The target is the large ribosomal subunit protein mL49 from Agaricomycetes: MRPRGLLKNARALTTSSVAASSSAPLQLAYDVPRNSNGSLPVYTDIRNGGTRHLTLIRNVEGNATRLADDIQQTLFPADSSEAARLKIRVHQNRHLILSGGRWKHSVVEWLSTKGF

The starting antibody Fv, with heavy (HC) and light (LC) chains each numbered sequentially: VH: QVQLVQSGAEVKKPGSSVKVSCKASGGTASSFIVSWVRQAPGQGLEWMGWIARSDGATNYAQKFQGRVIITADESSNTAYMELNSLKSEDTAVYYCAKMEPLKSSGSETSYTYVLGIWGQGTMVTVSS VL: DIVLTQTPLSLPVSLGDQASISCRSSQSLLDSDGNTDLHWYLQKPGQSPKLLIYKVSNRFSGVPDRFSGSGSGTDFTLKISRVEAEDLGVYFCSQSDHDARTTFGAGTKLELK

In silico complex, binder last:
């Protein structure tokens, strides 16, 4: 069974060894550790009386800007209406704030395909 | 190095329609989201709407809702803007502009879309 | 819904002058996600508009450092420290919302005295 989170490294990862993280070519520059309940740390924050939705990715380890770059480039097809609306801001190199739509499901699926 | 090349000038009668094309050339345009913006003689810029190629989704300015149809060819880098029921006040230069994602590096990194690449404009004259 | 009001509408200058152009929005452009999507374009005579400044203060590639943008909330400013002949034309501010819908200010014409 594949552990949730970074372990393995995913065919796309270097030998993301069970041991320590590394800069080997198969490892990502970031990690998205699961929360204490074992879930991906992706939350919806609803603002403006229900008309604005933020999707938060919290507690990113490593290079949060690289995570944002990858999401900006690959979450949706670059010629899609979702891409046109997607906005991302990196907060404190630890949190991503996504707006422009209801992105939680897409983000969770995307993180899952990366092996988190 | 992507360039947007628009179709040539048109002279139209009131009540007719016009369809302007906008083709991206000079490379592979993986991001193909196109806005249309017009400018009446001596006036400012007026955003009309955008289209995203892959899903055909559009977003129109309220002023043009019901009169404008923006389309894109799914297999190519060409977008079209059709404006129906033309009136003399529709006389303008019509621009296409490709929406470009840009990263900013202020105090915190963020991403936005801008109108980064513009076509040369197409003059549409509506007169009787 | 958002109206952008530019002042002045016409700004006569001599080459070498400083120039300052104001853009005021009818409501705050500071979004709940912390973004402010206020941009500046220059349209030179006979040309298409070109991007100068994005997200208030970020110069687009190739834009000289004599151009600077500032502001927050509802009040924004574009400054040119020393006007050159190639800077003449019409300056537009713009904003985009969560649906990527765009509005423009009416423009400020920078022209020689």
């Amino acid at each position: 069974m594949r552990p949730r989170g970074l372990l393995k490294n995913a065919r796309a990862l270097t030998t993301s060894s069970v041991a320590a993280s590394s800069s080997a070519p198969l490892q990502l520059a970031y990690d998205v550790p699961r929360n204490s309940n074992g879930s991906l740390p992706v939350y919806t924050d609803i603002r403006n009386g229900g008309t604005r939705h933020l999707t938060l990715i919290r507690n990113v380890e490593g290079n949060a800007t690289r995570l944002a770059d990858d999401i900006q480039q690959t979450l949706f097809p670059a010629d899609s209406s979702e891409a046109a609306r997607l906005k991302i801001r990196v907060h404190q190199n630890r949190h991503l704030i996504l707006s422009g739509g209801r992105w939680k499901h897409s983000v969770v699926e995307w993180l899952s395909t990366k092996g988190f | 190095q992507v360039q947007l090349v628009q179709s040539g000038a048109e002279v139209k009668k009131p009540g007719s329609s016009v369809k302007v094309s906008c083709k991206a050339s000079g490379g592979t345009a993986s991001s193909f989201i196109v806005s249309w913006v017009r400018q009446a003689p001596g006036q400012g810029l007026e955003w009309m709407g955008w289209i995203a190629r892959s899903d055909g989704a559009t977003n129109y300015a309220q002023k043009f809702q019901g009169r404008v149809i923006i389309t894109a060819d799914e297999s190519s880098n060409t977008a079209y803007m059709e404006l129906n029921s033309l009136k003399s006040e529709d006389t303008a230069v019509y621009y296409c502009a490709k929406m470009e994602p840009l990263k900013s590096s202020g105090s915190e990194t963020s991403y936005t879309y801008v109108l980064g690449i513009w076509g040369q404009g197409t003059m549409v004259t509506v007169s009787s | 819904d958002i109206v952008l009001t530019q002042t002045p509408l016409s700004l006569p200058v001599s080459l070498g002058d400083q120039a300052s152009i104001s853009c005021r929005s009818s409501q705050s452009l500071l979004d709940s996600d912390g973004n402010t999507d206020l941009h500046w374009y220059l349209q030179k005579p006979g040309q298409s508009p070109k991007l100068l400044i994005y997200k208030v203060s970020n110069r687009f590639s190739g834009v000289p450092d004599r151009f600077s943008g500032s502001g927050s909330g509802t009040d924004f400013t574009l400054k040119i420290s020393r006007v050159e002949a190639e800077d003449l034309g019409v300056y537009f501010c713009s904003q985009s919302d969560h649906d990527a819908r765009t509005t423009f200010g009416a423009g400020t014409k920078l022209e020689l005295k």

All structures and binding outcomes here are computed predictions, and none has been measured.

## Variant 1

With HC Ala52 to Leu and LC Asp31 to His, computed binding drops sharply. Ala52 sits against the target's Ser80 and Ser81, where leucine may not fit, and histidine gives up the charge Asp31 pairs with target Arg52. No reliable pose emerges, so neither explanation can be checked.

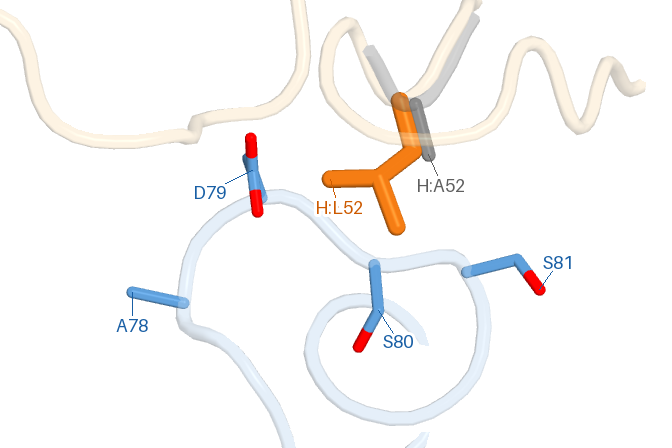
HC Ala52 to Leu, overlaid on the earlier pose near target Ser80 and Ser81, with the old side chain gray, the new orange and target residues blue. The close-ups each come from a single predicted structure, whose polar contacts are dashed; only those that persist from model to model count as bonds in the text.

## Variant 2

HC Ala52 to Lys with HC Tyr113 to Met comes out far behind in the prediction. Lysine again brings bulk to position 52, while methionine replaces a residue that hydrogen-bonds to the target's Ala83 backbone and lies against Ala83 and Ala84. The pose is too uncertain to separate their effects.

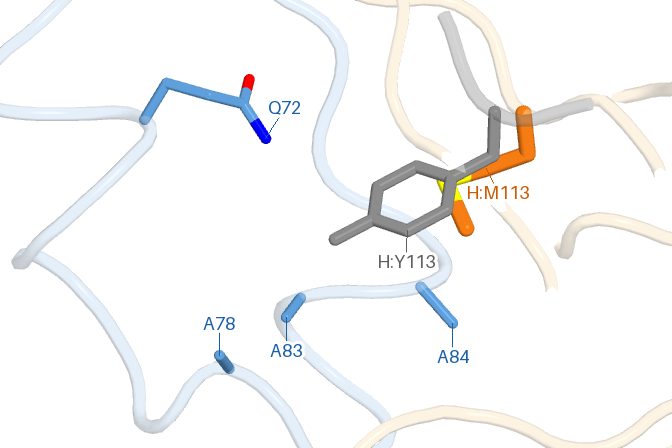
HC Tyr113 to Met, overlaid on the earlier pose near target Ala83 and Ala84.

## Variant 3

After HC Ser54 to Asp and HC Ser110 to Pro, predicted binding is greatly reduced. Ser54 hydrogen-bonds to the backbone of target Asp79, so aspartate could bring like charges together. Ser110 rests on target Arg89, between binder residues that pair with a target strand, and proline might distort that stretch. The model finds no convincing pose.

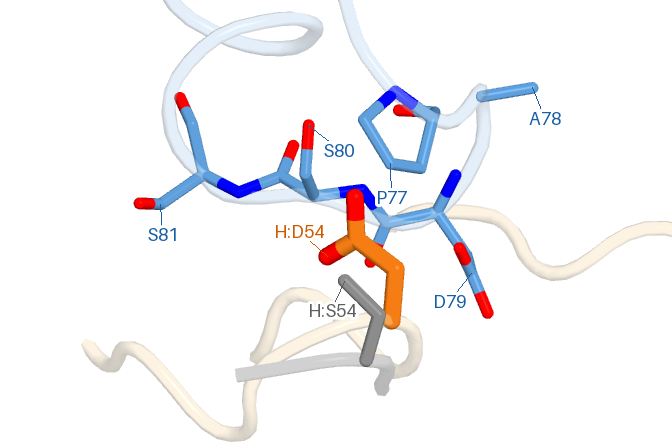
HC Ser54 to Asp, overlaid on the earlier pose near target Asp79.

## Variant 4

The swaps HC Tyr111 to Leu and HC Thr112 to Ser make the modelled interaction much weaker. Thr112 has no lasting contact, but Tyr111 lies across the target's Ala68, Asp69, Gln72 and Ile88 and hydrogen-bonds to Asp69. Losing its ring and hydroxyl is the likelier cause, though the variant's placement is uncertain.

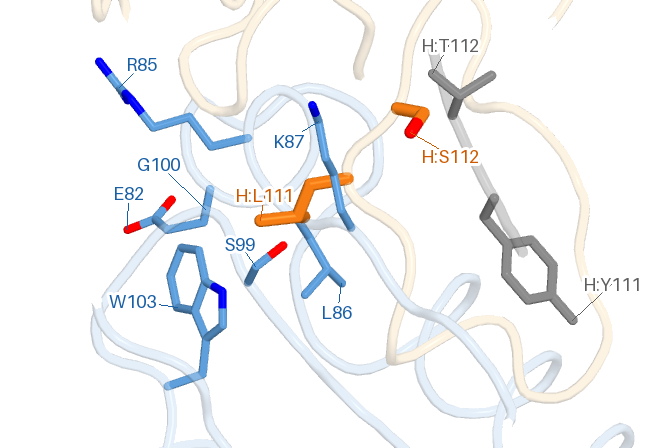
HC Tyr111 to Leu and Thr112 to Ser, overlaid on the earlier pose with target Arg85, Leu86 and Lys87.

## Variant 5

Combining HC Ser31 to Tyr, HC Glu108 to Asp and LC Asp37 to Thr sends computed binding far down. Ser31 touches target Ala78, while Glu108 and Asp37 form salt bridges with target Arg89 and Lys87. Shortening one acid and removing the other could undo both bridges, but there is no dependable pose to confirm it.

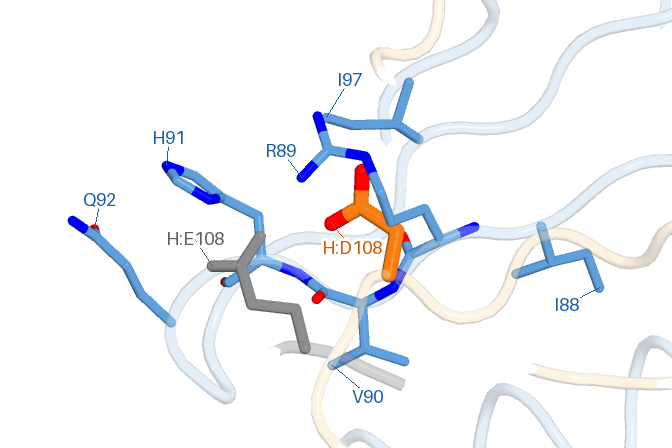
HC Glu108 to Asp, overlaid on the earlier pose near target Arg89 and His91.

## Variant 6

With HC Ala57 to Gly and LC Asn35 to Phe, predicted binding is improved. Position 57 only grazes target Ser81 either way. Asn35 skims the target's strands, whereas phenylalanine settles onto Lys87, Ile88, Arg89 and Ser99. The long carbon stems of lysine and arginine can support an aromatic ring, which plausibly explains the gain. Both swaps enter the running best.

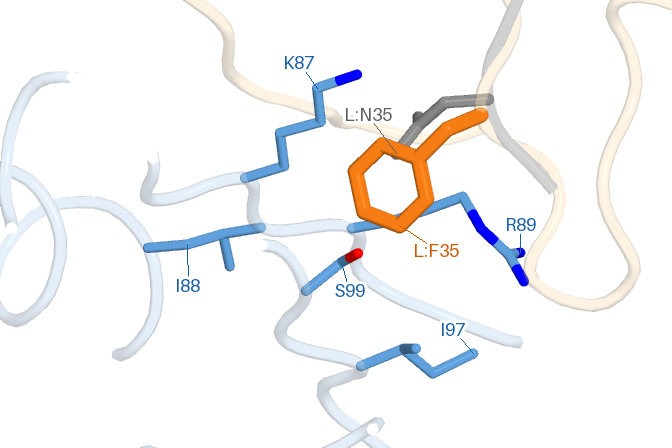
LC Asn35 to Phe with target Lys87, Ile88, Arg89 and Ser99.

## Variant 7

HC Thr109 to Val with HC Thr112 to Ser comes out ahead in the prediction. Valine keeps the backbone hydrogen bond to target Val90 but loses the packing there, and Ser112 now touches target Lys87. LC Asp33 gains a salt bridge to Lys87 as LC Asp31 loses its own to target Arg52. Both swaps are kept, and tolerance of Ser112 here further implicates Leu111 in variant 4.

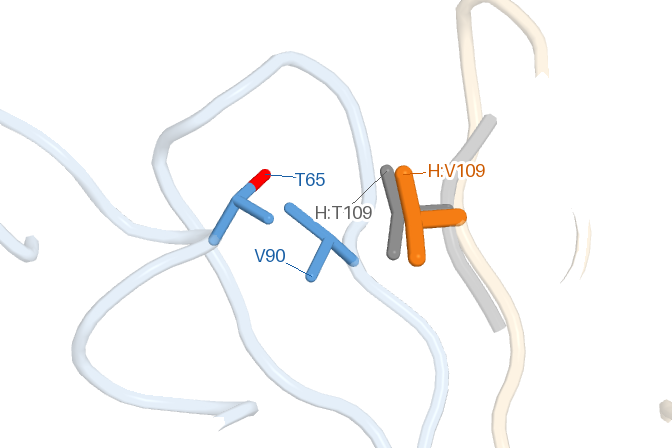
HC Thr109 to Val with target Thr65 and Val90.

## Variant 8

After HC Arg53 to Met and LC Phe35 to Gly, the modelled interaction gets much weaker. Methionine loses arginine's salt bridge and backbone bond to target Asp79, and neighbouring HC Ser54 loses its backbone pairing there too. Glycine strips the ring from target Lys87 through Arg89. Either loss could account for the fall.

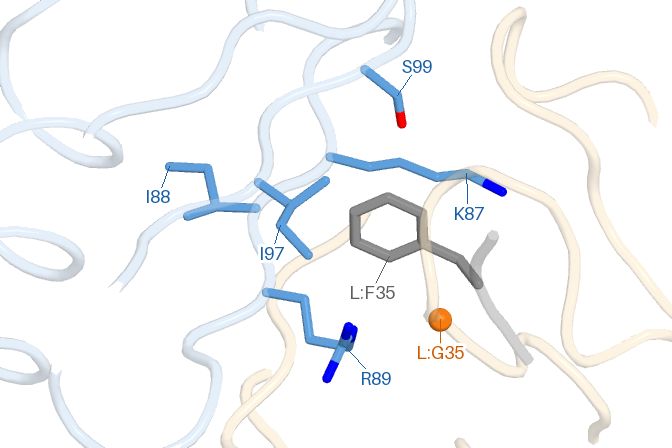
LC Phe35 to Gly with target Lys87, Ile88, Arg89 and Ser99.

## Variant 9

LC Asp97 to Glu with LC Asp99 to Gly leaves predicted binding essentially unchanged. The longer glutamate forms a salt bridge with target Lys87, but LC Asp33 loses its bridge to that lysine, and glycine gives up the one to target Arg85. Gains and losses may cancel, and the running best stands.

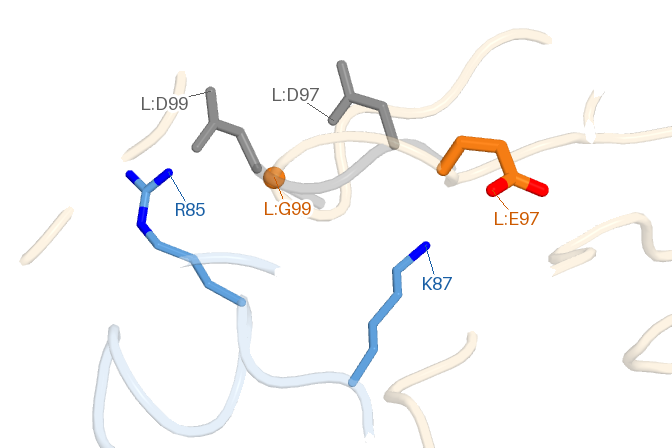
LC Asp97 to Glu and Asp99 to Gly with target Arg85 and Lys87.

## Variant 10

With HC Gly57 to Met and LC Leu30 to Phe, computed binding stays about level. Both positions go from glancing contact to packing, methionine on target Ser81 and phenylalanine on target Arg89. The extra contact brings no evident benefit, and neither swap is kept.

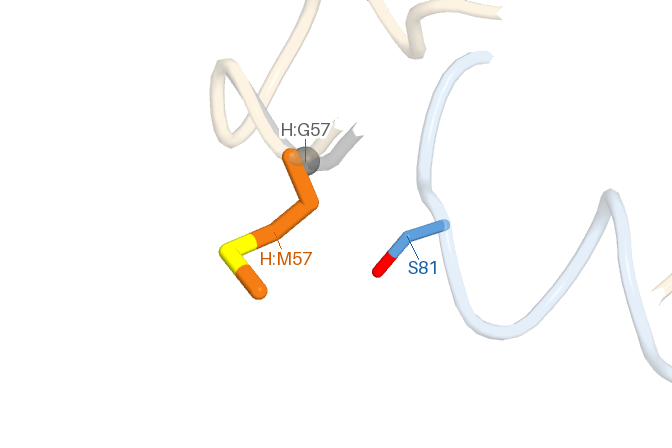
HC Gly57 to Met beside target Ser81.

## Variant 11

HC Ile33 to Val, HC Thr58 to Phe and HC Ser112 to Asn together come out behind in the prediction. The shorter valine still touches target Asp79 and Ala84 but no longer Ala83. Contacts at 58 and 112 hardly change, yet several LC contacts with target Lys87 disappear. Looser packing at either site may be responsible.

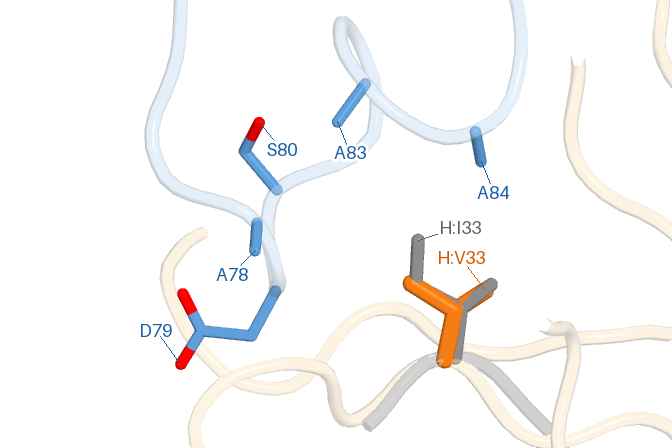
HC Ile33 to Val with target Asp79, Ala83 and Ala84.

## Variant 12

With HC Ser31 to Pro, HC Tyr113 to Pro and LC Ser96 to Asp, computed binding goes up. Pro31 extends its contact from target Ala78 to Asp79. Pro113 retains only target Ala84, while HC Met99 and Pro101 now meet target Ala84 and Gln72. Asp96 loses serine's backbone bond to target Lys87, and HC Tyr111 sheds some packing. The prolines may stiffen their loops favorably, though the contacts alone do not explain the gain. All three swaps join the running best.

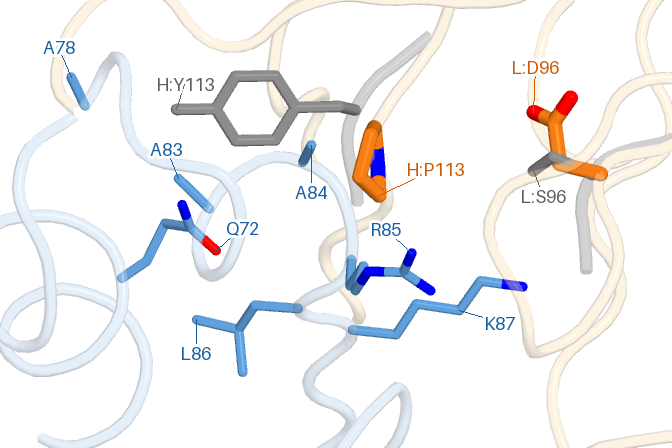
HC Tyr113 to Pro and LC Ser96 to Asp with target Ala83, Ala84 and Lys87.

## Variant 13

After HC Tyr111 to Glu and LC Asp97 to Pro, predicted binding is sharply reduced. Asp97 only brushes target Lys87, but Tyr111 still hydrogen-bonds to target Asp69 and rests on Gln72. Glutamate, like leucine earlier, lacks the ring and hydroxyl, and it may also repel Asp69. No trustworthy pose is available to check this.

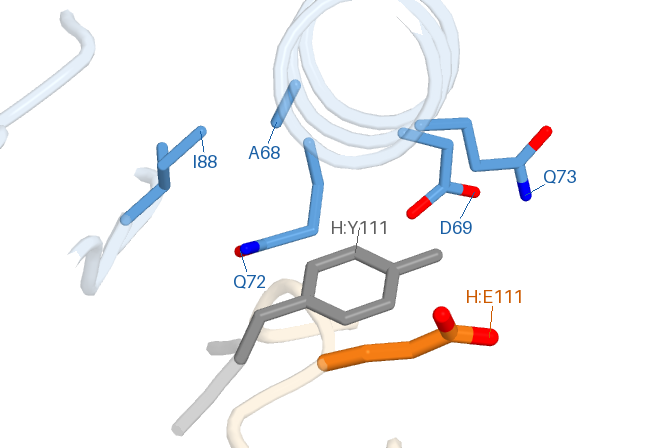
HC Tyr111 to Glu, overlaid on the earlier pose near target Asp69 and Gln72.

## Variant 14

HC Ala52 to Thr with LC Asp99 to Gln makes the modelled interaction far weaker. Threonine still touches target Ser80 and Ser81, but HC Ile33 loses target Ala83, and glutamine forfeits the salt bridge to target Arg85. Variant 9 lost that bridge without a net penalty, which casts some suspicion on threonine.

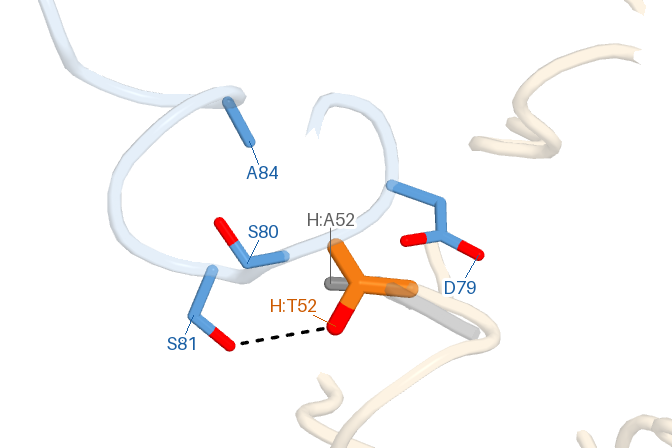
HC Ala52 to Thr with target Ser80 and Ser81.

## Variant 15

With HC Ala52 to Ser and HC Glu108 to Tyr, computed binding goes down steeply. Serine adds hydrogen bonds to the target's Asp79 and Ser81 backbone, yet HC Ile33 again loses target Ala83, hinting that even a slightly larger residue disturbs the fit. Tyrosine lies against target Arg89 but loses the salt bridge and the contact with His91.

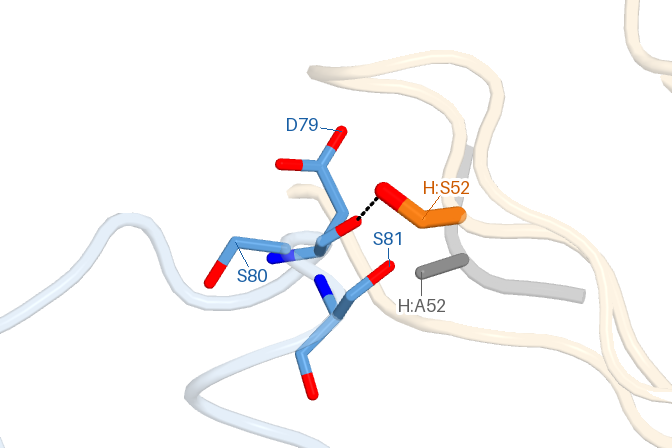
HC Ala52 to Ser with target Asp79, Ser80 and Ser81.

## What the predictions favor

Variant 12 is the best overall, with a confidently modelled interface and predicted binding far above the start: VH: QVQLVQSGAEVKKPGSSVKVSCKASGGTASPFIVSWVRQAPGQGLEWMGWIARSDGGTNYAQKFQGRVIITADESSNTAYMELNSLKSEDTAVYYCAKMEPLKSSGSEVSYSPVLGIWGQGTMVTVSS VL: DIVLTQTPLSLPVSLGDQASISCRSSQSLLDSDGFTDLHWYLQKPGQSPKLLIYKVSNRFSGVPDRFSGSGSGTDFTLKISRVEAEDLGVYFCSQDDHDARTTFGAGTKLELK

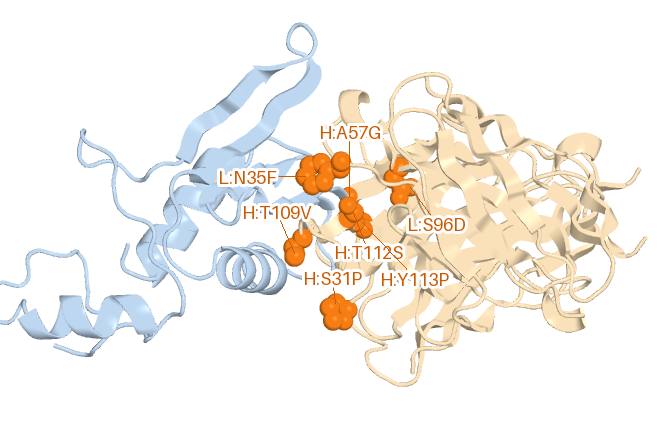
The final complex, with the target pale blue, the binder pale orange and changed side chains as orange spheres.

Because swaps always came in groups, each preference is an inference. Against the target's Ala78 to Ala84 stretch, the predictions favor HC Ile33 for packing, Arg53 for the Asp79 salt bridge, and a neutral Ser54. HC 52 appears to need alanine, since every variant replacing it falls far behind. The best design also has prolines at HC 31 and 113.

Along the target's Lys87 to His91 strand, the predictions favor backbone pairing through HC 109 and 111, with Tyr111 also reaching target Asp69, and an aromatic ring at LC 35. Acids meet the basic residues: HC Glu108 pairs with target Arg89, and LC Asp37 and Asp99 with target Lys87 and Arg85, though the last seems less critical.

The changes to avoid are enlarging HC Ala52, removing the rings of HC Tyr111 or LC Phe35, disrupting the salt bridges of HC Arg53 or Glu108, and placing acids beside target Asp69 or Asp79.